The binder covers a patch of strands, loops and one helix end on a putative bacterial pre-16S rRNA nuclease. This surface mixes hydrophobic side chains with small polar ones, exposed backbone and a few acidic groups.

Target sequence: MDKQFNTLIAFDFGLKYIGVAVGQSITKTASPLTSFIRYQNKTPWDLIKKLIDDWKPDAIILGLSLKMDGSTQSITDEIRLFKQDLEKRHTIPIFEIDERLTTKEAKSRIFAKRGYKGLSREAINEVSAQLILESWWSEHPE

The starting design, a helical minibinder of 85 residues: MRRLRRKLRKLKRLMKKAKENPAALQKNKDFQRIVKAFRKAASKEQRKAFKKAVRKAQVTAKGPNEFMKLFAKALYDHLKEVVNQ

Folding the sequences together gives this model.
């Protein structure tokens, strides 16, 4: 990625939770930040707006879940709707990253390797968002 | 080296001006230029040490103001080390 996108926020969108991470492309450092709860499938747009107003990211990275053959899943449609709503509310560029090989089991192996044991569901979702940023920089080494 | 010393002084002024709202430094173009100048002048080991400090700040801070305060302090300390080598 070119230098114009330094502060990044990643969302790991789920039906019940949205995991959030923040990072700086200049240093390629990412950290878990918070996790939002989607009560009754309602996205907490007021909390997301506060997050964006506070951090003022240059770009947002969304993880996109696809089946291994590249076809969509029901969650894929929900992620795309979430992206559309973000675009209506903010002018920040939004990029998708393919998570086809990053299954829940694969994330568990990565977490164990990093010594992340006994994490709450919120912490797991936040670390998952951190992995989205790390994957983004891996695919965009500049 | 004269250029880096000017950037170190500029950073100190920026941090002082942003004392009550350090998060504003994220979008400050002079601040961003100083980060880039540090990365260009620093050795591989100095860049790694700074990256470690930034990660610690991300884990420790409770919001963007606290994070940017810690980030800017880390930048200042590491840039000063480069200037004085």
């Amino acid at each position: 990625m070119d230098k114009q996108f330094n502060t990044l926020i990643a969302f790991d969108f789920g039906l019940k939770y949205i995991g959030v991470a923040v990072g700086q492309s200049i240093t390629k450092t990412a950290s878990p930040l918070t996790s939002f709860i989607r009560y009754q499938n309602k996205t907490p747009w007021d909390l997301i707006k506060k997050l964006i107003d506070d951090w003022k990211p240059d770009a947002i990275i969304l993880g996109l879940s696809l089946k291994m053959d590249g076809s969509t899943q029901s969650i894929t449609d929900e992620i795309r709707l979430f992206k559309q709503d973000l675009e209506k509310r903010h002018t920040i560029p939004i990029f998708e990253i393919d998570e086809r090989l990053t299954t829940k089991e694969a994330k568990s192996r990565i977490f164990a390797k990093r010594g992340y044991k006994g994490l709450s569901r919120e912490a797991i979702n936040e670390v998952s968002a951190q992995l989205i940023l790390e994957s983004w920089w891996s695919e965009h080494p500049e | 080296m004269r250029r880096l010393r000017r950037k170190l002084r500029k950073l100190k002024r920026l941090m002082k001006k942003a004392k009550e709202n350090p998060a504003a430094l994220q979008k400050n173009k002079d601040f961003q230029r100083i980060v880039k100048a540090f990365r260009k002048a620093a050795s591989k080991e100095q860049r790694k040490a700074f990256k470690k400090a930034v990660r610690k700040a991300q884990v420790t801070a409770k919001g963007p103001n606290e994070f940017m305060k810690l980030f800017a302090k880390a930048l200042y300390d590491h840039l000063k080390e480069v200037v004085n080598q």

All structures and binding effects here are computed predictions rather than measurements. Each design is made from, and compared with, the best one so far, called the parent. Mutations are always in the binder.

## Design 1: helix 3 and a loop

Q: What does K36R + G63D do?

A: Predicted affinity rises, and this design becomes the parent. Binder K36 has no steady partner, whereas R36 forms a salt bridge with target D2 and rests against target I26. In the binder's loop, G63 only grazes target W55, and D63 makes no lasting contact. Arginine's broad charged tip suits an aspartate, but neither mutation is tested alone.

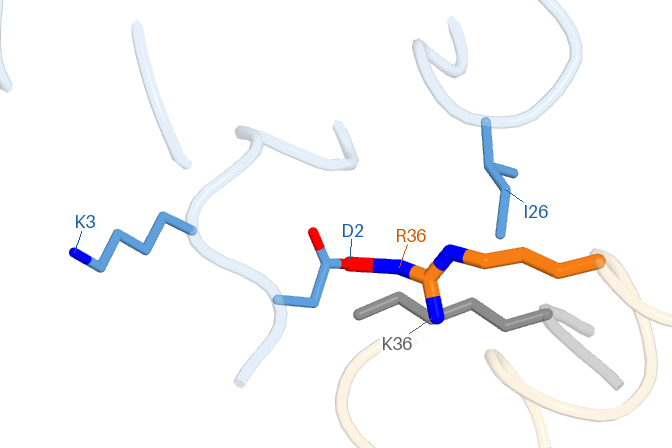
K36R with target D2, K3 and I26, showing the old side chain in gray, the new in orange and target residues in blue. In every panel, a dashed line is a polar contact in that particular model; the text goes by what most predictions agree on, which may be fewer bonds.

## Design 2: along helix 4

Q: How does K51R + Q58S fare?

A: It lowers predicted affinity. In the parent, K51 lies against target T29, while Q58 hydrogen bonds to the side chains and backbone of target T29 and S31. The mutant cannot be placed reliably, so it is only an inference that serine is too short to keep those bonds.

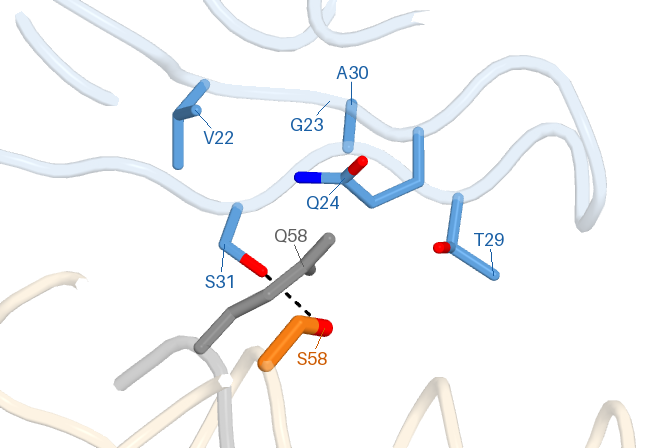
Q58S beside target Q24, T29 and S31.

## Design 3: positions 35 and 51

Q: What comes of V35W + K51S?

A: Predicted affinity falls. The parent's V35 meets target I26, and its K51 meets target T29. Tryptophan may crowd the first contact and serine may fall short of the second, though there is no dependable model of the complex to check.

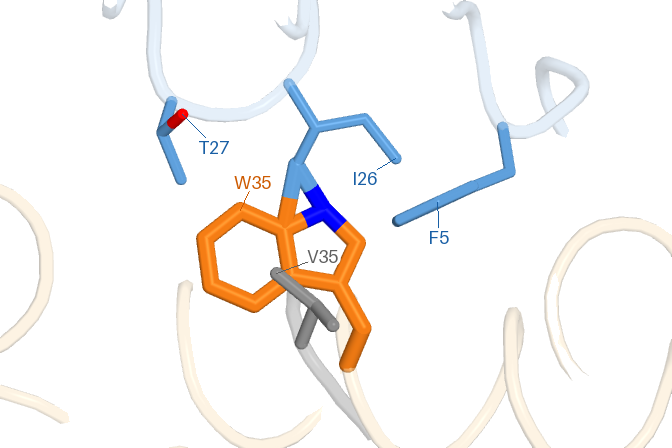
V35W with target F5, I26 and T27.

## Design 4: positions 35 and 58

Q: And V35L + Q58F?

A: Predicted affinity stays about level, so the parent is kept. Binder L35 touches target I26 as valine does. Binder F58 gives up glutamine's hydrogen bonds but lies across target V22, G23, Q24, T29, S31 and W55. Elsewhere, the binder gains bonds to the backbone of target K28 and K56, while its F67 and F71 lose some packing. These gains and losses may cancel.

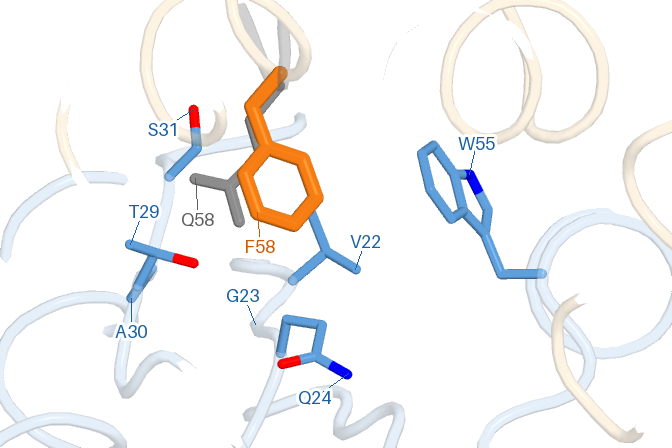
Q58F among target V22, Q24, T29, S31 and W55.

## Design 5: positions 50 and 55

Q: What is the effect of F50Y + R55L?

A: Predicted affinity falls sharply. On the parent's helix 4, F50 covers target T27 and R55 leans on target T29. The mutations add a hydroxyl to the ring and replace a long, charged chain with a branched, oily one. With no trustworthy binding geometry, the cause remains open.

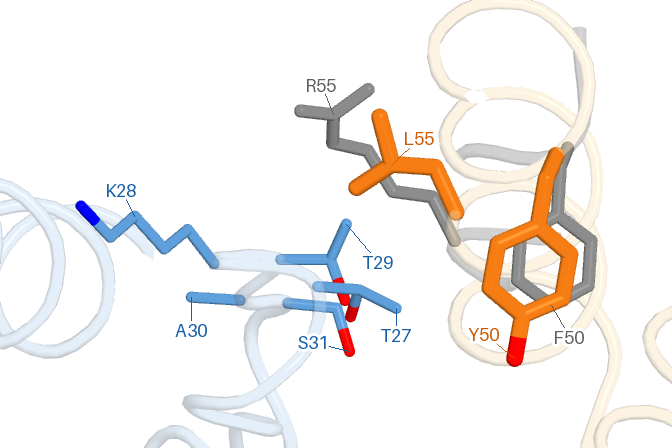
F50Y + R55L alongside target T27 through S31.

## Design 6: two phenylalanines

Q: Where does F50Y + F67I lead?

A: To a large drop in predicted affinity. The parent's F67, on helix 5, sits against target Q24 and W55, and isoleucine lacks its flat aromatic face. The mutant's placement is uncertain. F50Y now features in two large losses, hinting that a hydroxyl is unwelcome near target T27, although its companions could be responsible.

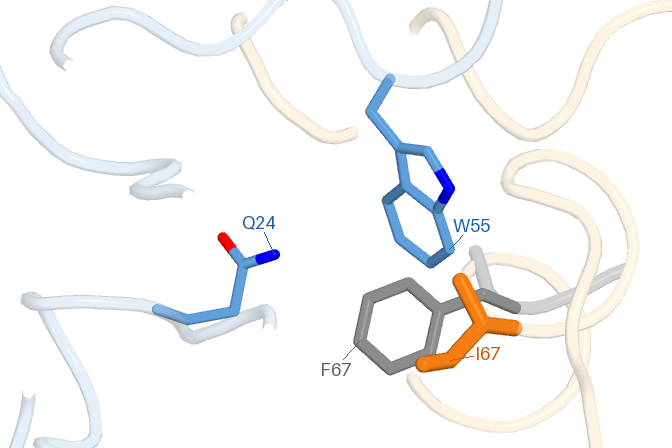
F67I next to target Q24 and W55.

## Design 7: two tryptophans

Q: What happens with K51W + R55W?

A: Predicted affinity falls steeply. The parent's K51 and R55, a helical turn apart, both lay flexible chains against target T29. Two bulky rings may fit poorly there, and they also remove two positive charges. No reliable complex emerges to separate these explanations.

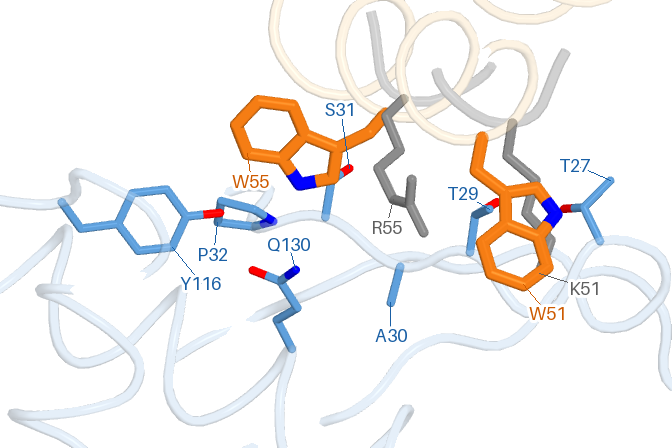
K51W + R55W with target T27, T29, S31, Y116 and Q130.

## Design 8: neighbours on helix 3

Q: How about V35S + R36N?

A: This pair reduces predicted affinity. Both parent residues touch target I26, and R36 also pairs with target D2. Small, neutral polar replacements would plausibly give up hydrophobic contact along with the salt bridge, but their actual contacts are unresolved.

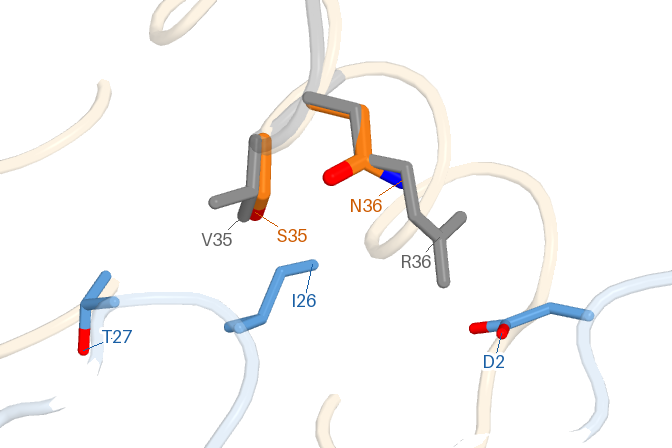
V35S + R36N laid onto the parent's pose, with target D2, I26 and T27.

## Design 9: helices 2 and 4

Q: What does Q26E + R55K change?

A: Predicted affinity is essentially unchanged, and the parent stays. Binder E26 keeps glutamine's hydrogen bond to target T7 and adds one to target N6, but brings a negative charge close to target D58. Binder K55 only skims target T29, where arginine packs. The extra bond may be offset by repulsion and looser packing.

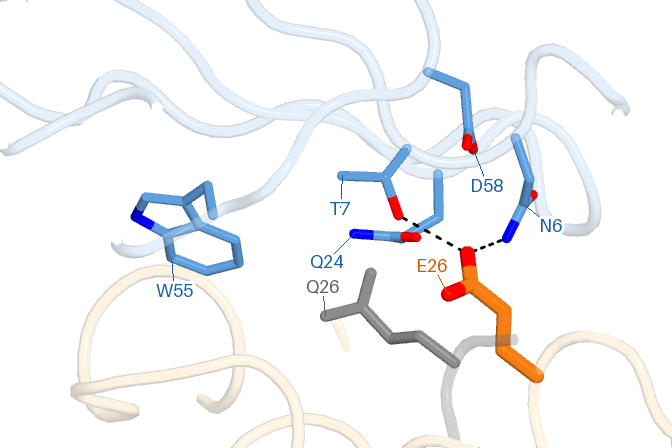
Q26E near target N6, T7 and D58.

## Design 10: helices 3 and 5

Q: How does Q32K + F71N compare with the parent?

A: Its predicted affinity is lower. The parent's Q32 just brushes target I26, while its F71 rests on target T27. Trading that ring for a small amide may cost packing, though the mutant's model is too uncertain to show it.

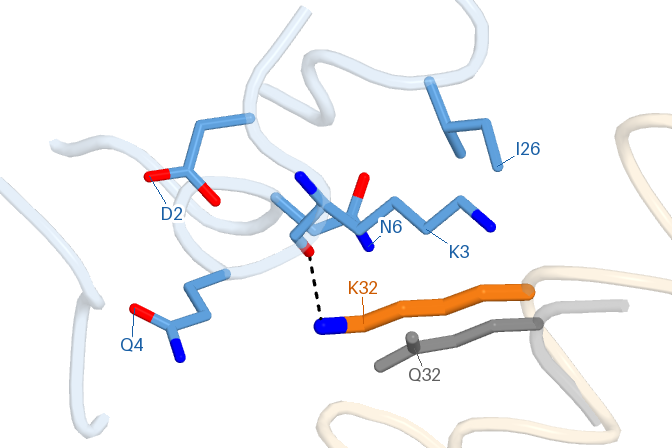
Q32K with target D2, K3, Q4, N6 and I26.

## Design 11: positions 32 and 71 again

Q: What if the pair is Q32K + F71L?

A: Predicted affinity falls here too. Both new side chains settle against target F5, in place of the light touch on target I26 and the ring's contact with target T27. Binder R36 also leaves target I26, and binder Q58 loses its bond to the backbone of target S31. The new packing apparently fails to cover those losses.

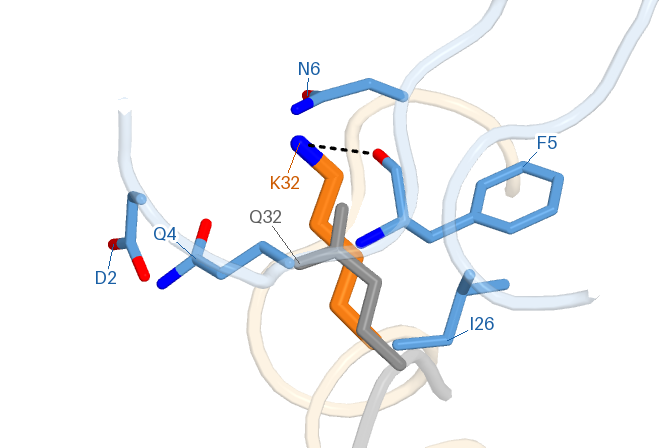
Q32K beside target Q4, F5, N6 and I26.

## Design 12: two basic residues

Q: What follows from K27N + R55I?

A: A fall in predicted affinity. The parent's K27, on helix 2, forms a salt bridge with target D58 that neutral asparagine cannot make. Isoleucine may also lack the reach of binder R55 toward target T29. Both ideas are tentative, as the mutant finds no convincing position on the target.

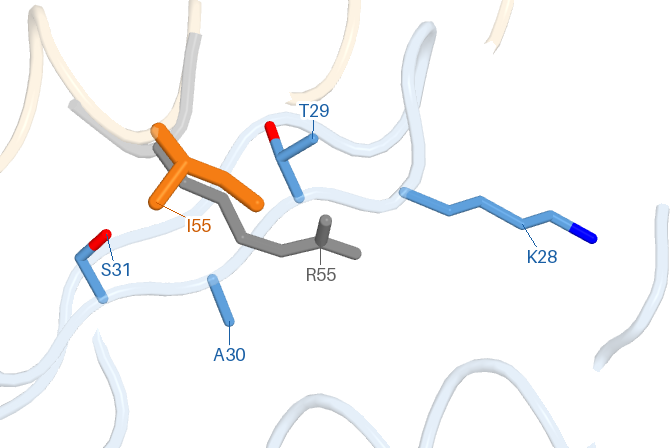
R55I with target K28, T29, A30 and S31.

## Design 13: rings on helix 3

Q: How does V35Y + R36H turn out?

A: Predicted affinity goes down. Tyrosine is much larger than the valine that meets target I26, and histidine, shorter than arginine and mostly neutral, is a less natural partner for target D2. Either could matter, but the new contacts cannot be assigned.

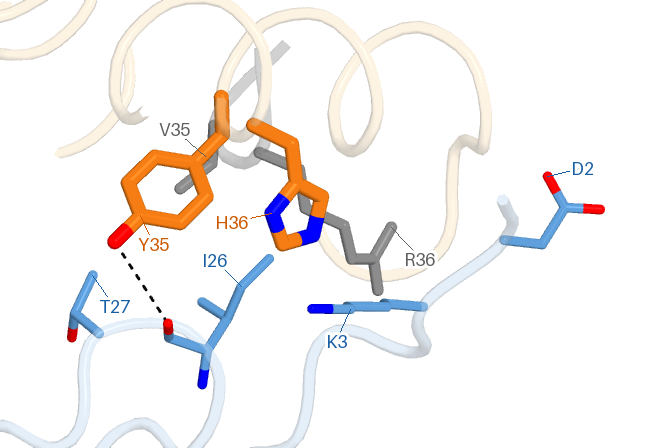
V35Y + R36H near target D2, K3, I26 and T27.

## Design 14: two glutamines

Q: What does Q32L + Q58E do?

A: Predicted affinity rises sharply, making this the new parent. Where binder Q32 hardly reaches target I26, L32 makes a hydrophobic contact with target F5. Binder E58 keeps glutamine's length and its bonds to the side chains of target T29 and S31. It trades bonds to their backbone for bonds to the side chain and backbone of target Q24, and also contacts target V22.

A carboxylate is a strong hydrogen bond acceptor, which plausibly suits this cluster of donors, although the gain belongs to the pair. It comes despite binder Q26 and K27 losing their links to target T7 and D58.

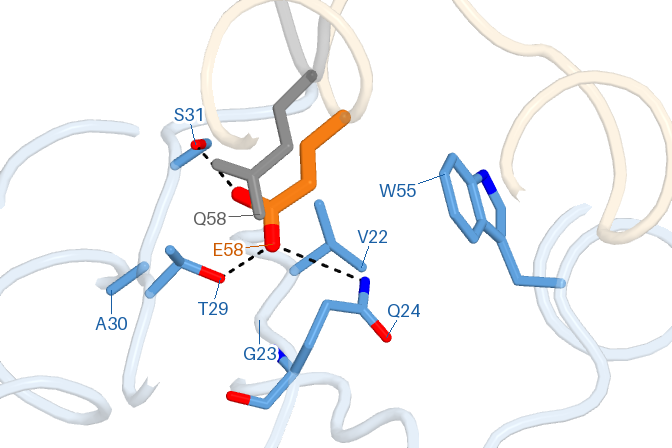
Q58E among target V22, Q24, T29 and S31.

## Design 15: positions 39 and 64

Q: What is the result of R39Q + P64S?

A: Predicted affinity rises, and both mutations carry forward into a new parent. Binder R39 is by now scarcely in contact with target I26, whereas Q39 hydrogen bonds to its backbone. On helix 5, S64 keeps proline's contact with target W55 and adds bonds to the backbone of target D54, including one from its own backbone. Serine offers an amide hydrogen and a hydroxyl that proline lacks, which may help. Binder Q26 and K27 also gain bonds to the backbone of target F5.

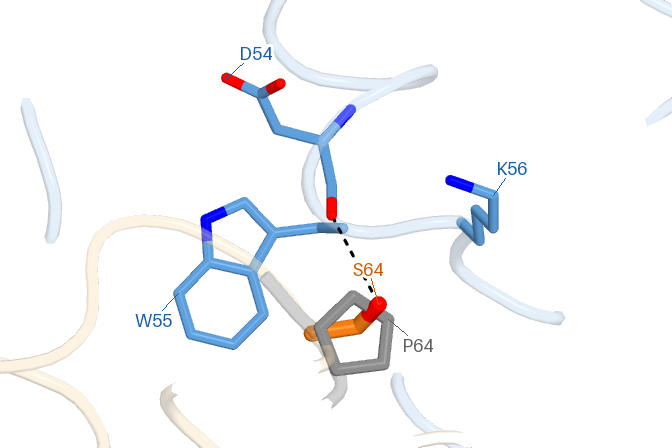
P64S beside target D54, W55 and K56.

## Design 16: positions 26 and 55

Q: How does Q26L + R55P fare?

A: Predicted affinity drops far below the parent's. Binder L26 bonds to target N6 through backbone, but loses glutamine's bonds to target F5 and T7. Binder P55 still touches target T29, without the parent's backbone bond to target S31. Proline may also distort helix 4, where K51 loses its bond to target T27.

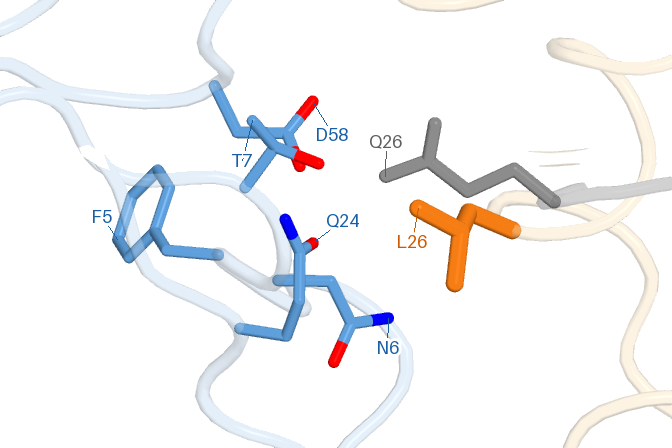
Q26L with target F5, N6 and T7.

## Design 17: helices 4 and 5

Q: What about V54A + F71L?

A: The pair lowers predicted affinity. Binder V54 contacts target T29, while A54 touches target T27 instead. Binder F71 spans target F5 and T27, but L71 holds neither steadily. Every design replacing F71 loses ground, suggesting that the ring matters, though it is never changed alone.

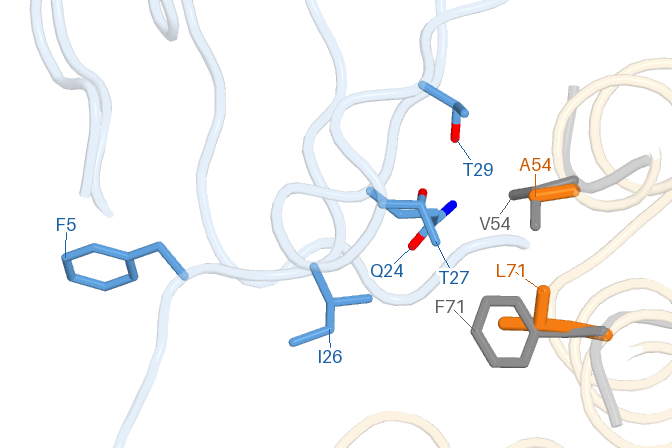
V54A + F71L with target F5, T27 and T29.

## Design 18: helix 4 and the next loop

Q: What happens with E58D + K62E?

A: Predicted affinity falls a long way. Aspartate keeps the charge of binder E58 but is one carbon shorter, perhaps too short for target Q24, T29 and S31. Binder K62 lightly touches target D54 and W55, so a glutamate there might be repelled by that aspartate. No well-defined complex confirms either idea.

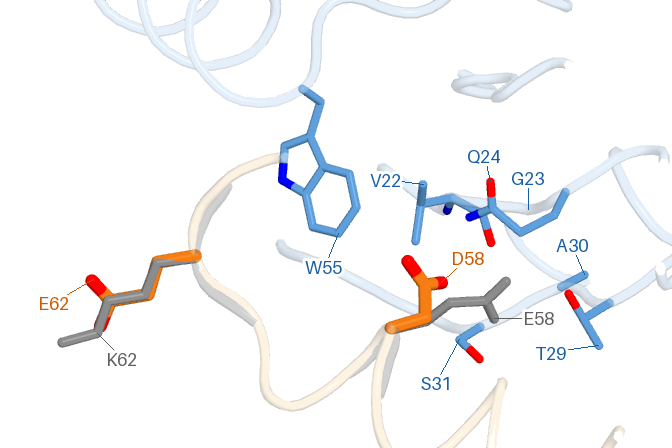
E58D + K62E laid onto the parent's pose, with target Q24, T29, S31 and W55.

## What this target wants

Design 15 is the best overall, with predicted affinity far above the start and a confidently modelled interface. It carries Q32L + K36R + R39Q + Q58E + G63D + P64S.

Its sequence: MRRLRRKLRKLKRLMKKAKENPAALQKNKDFLRIVRAFQKAASKEQRKAFKKAVRKAEVTAKDSNEFMKLFAKALYDHLKEVVNQ

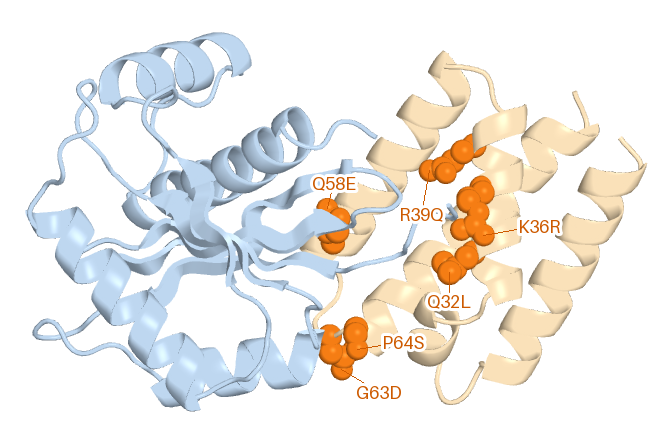
The final complex, with the target in pale blue, the binder in pale orange and side chains that differ from the start as orange spheres.

Because mutations come in pairs, preferences at single positions are inferences. The predictions favor a side chain with reach at binder position 58, especially glutamate, bonding to target Q24, T29 and S31. Around it they favor hydrophobic cover: binder L32 and V35 on target I26, binder F50 and F71 on target T27, binder V54 on target T29, and binder F67 on target Q24 and W55. Long, basic chains at binder positions 51 and 55 add packing against target T29.

The favored polar links join binder Q26 to target F5 and T7, binder K27 to target D58, and binder R36 to target D2. Binder Q39 and S64 bond to the backbone of target I26 and D54, respectively.

In the binder, the predictions argue against shortening position 58 or 36, replacing the phenylalanines at 50, 67 and 71, putting serine or an aromatic ring at 35, and placing a hydrophobic residue or proline at 55.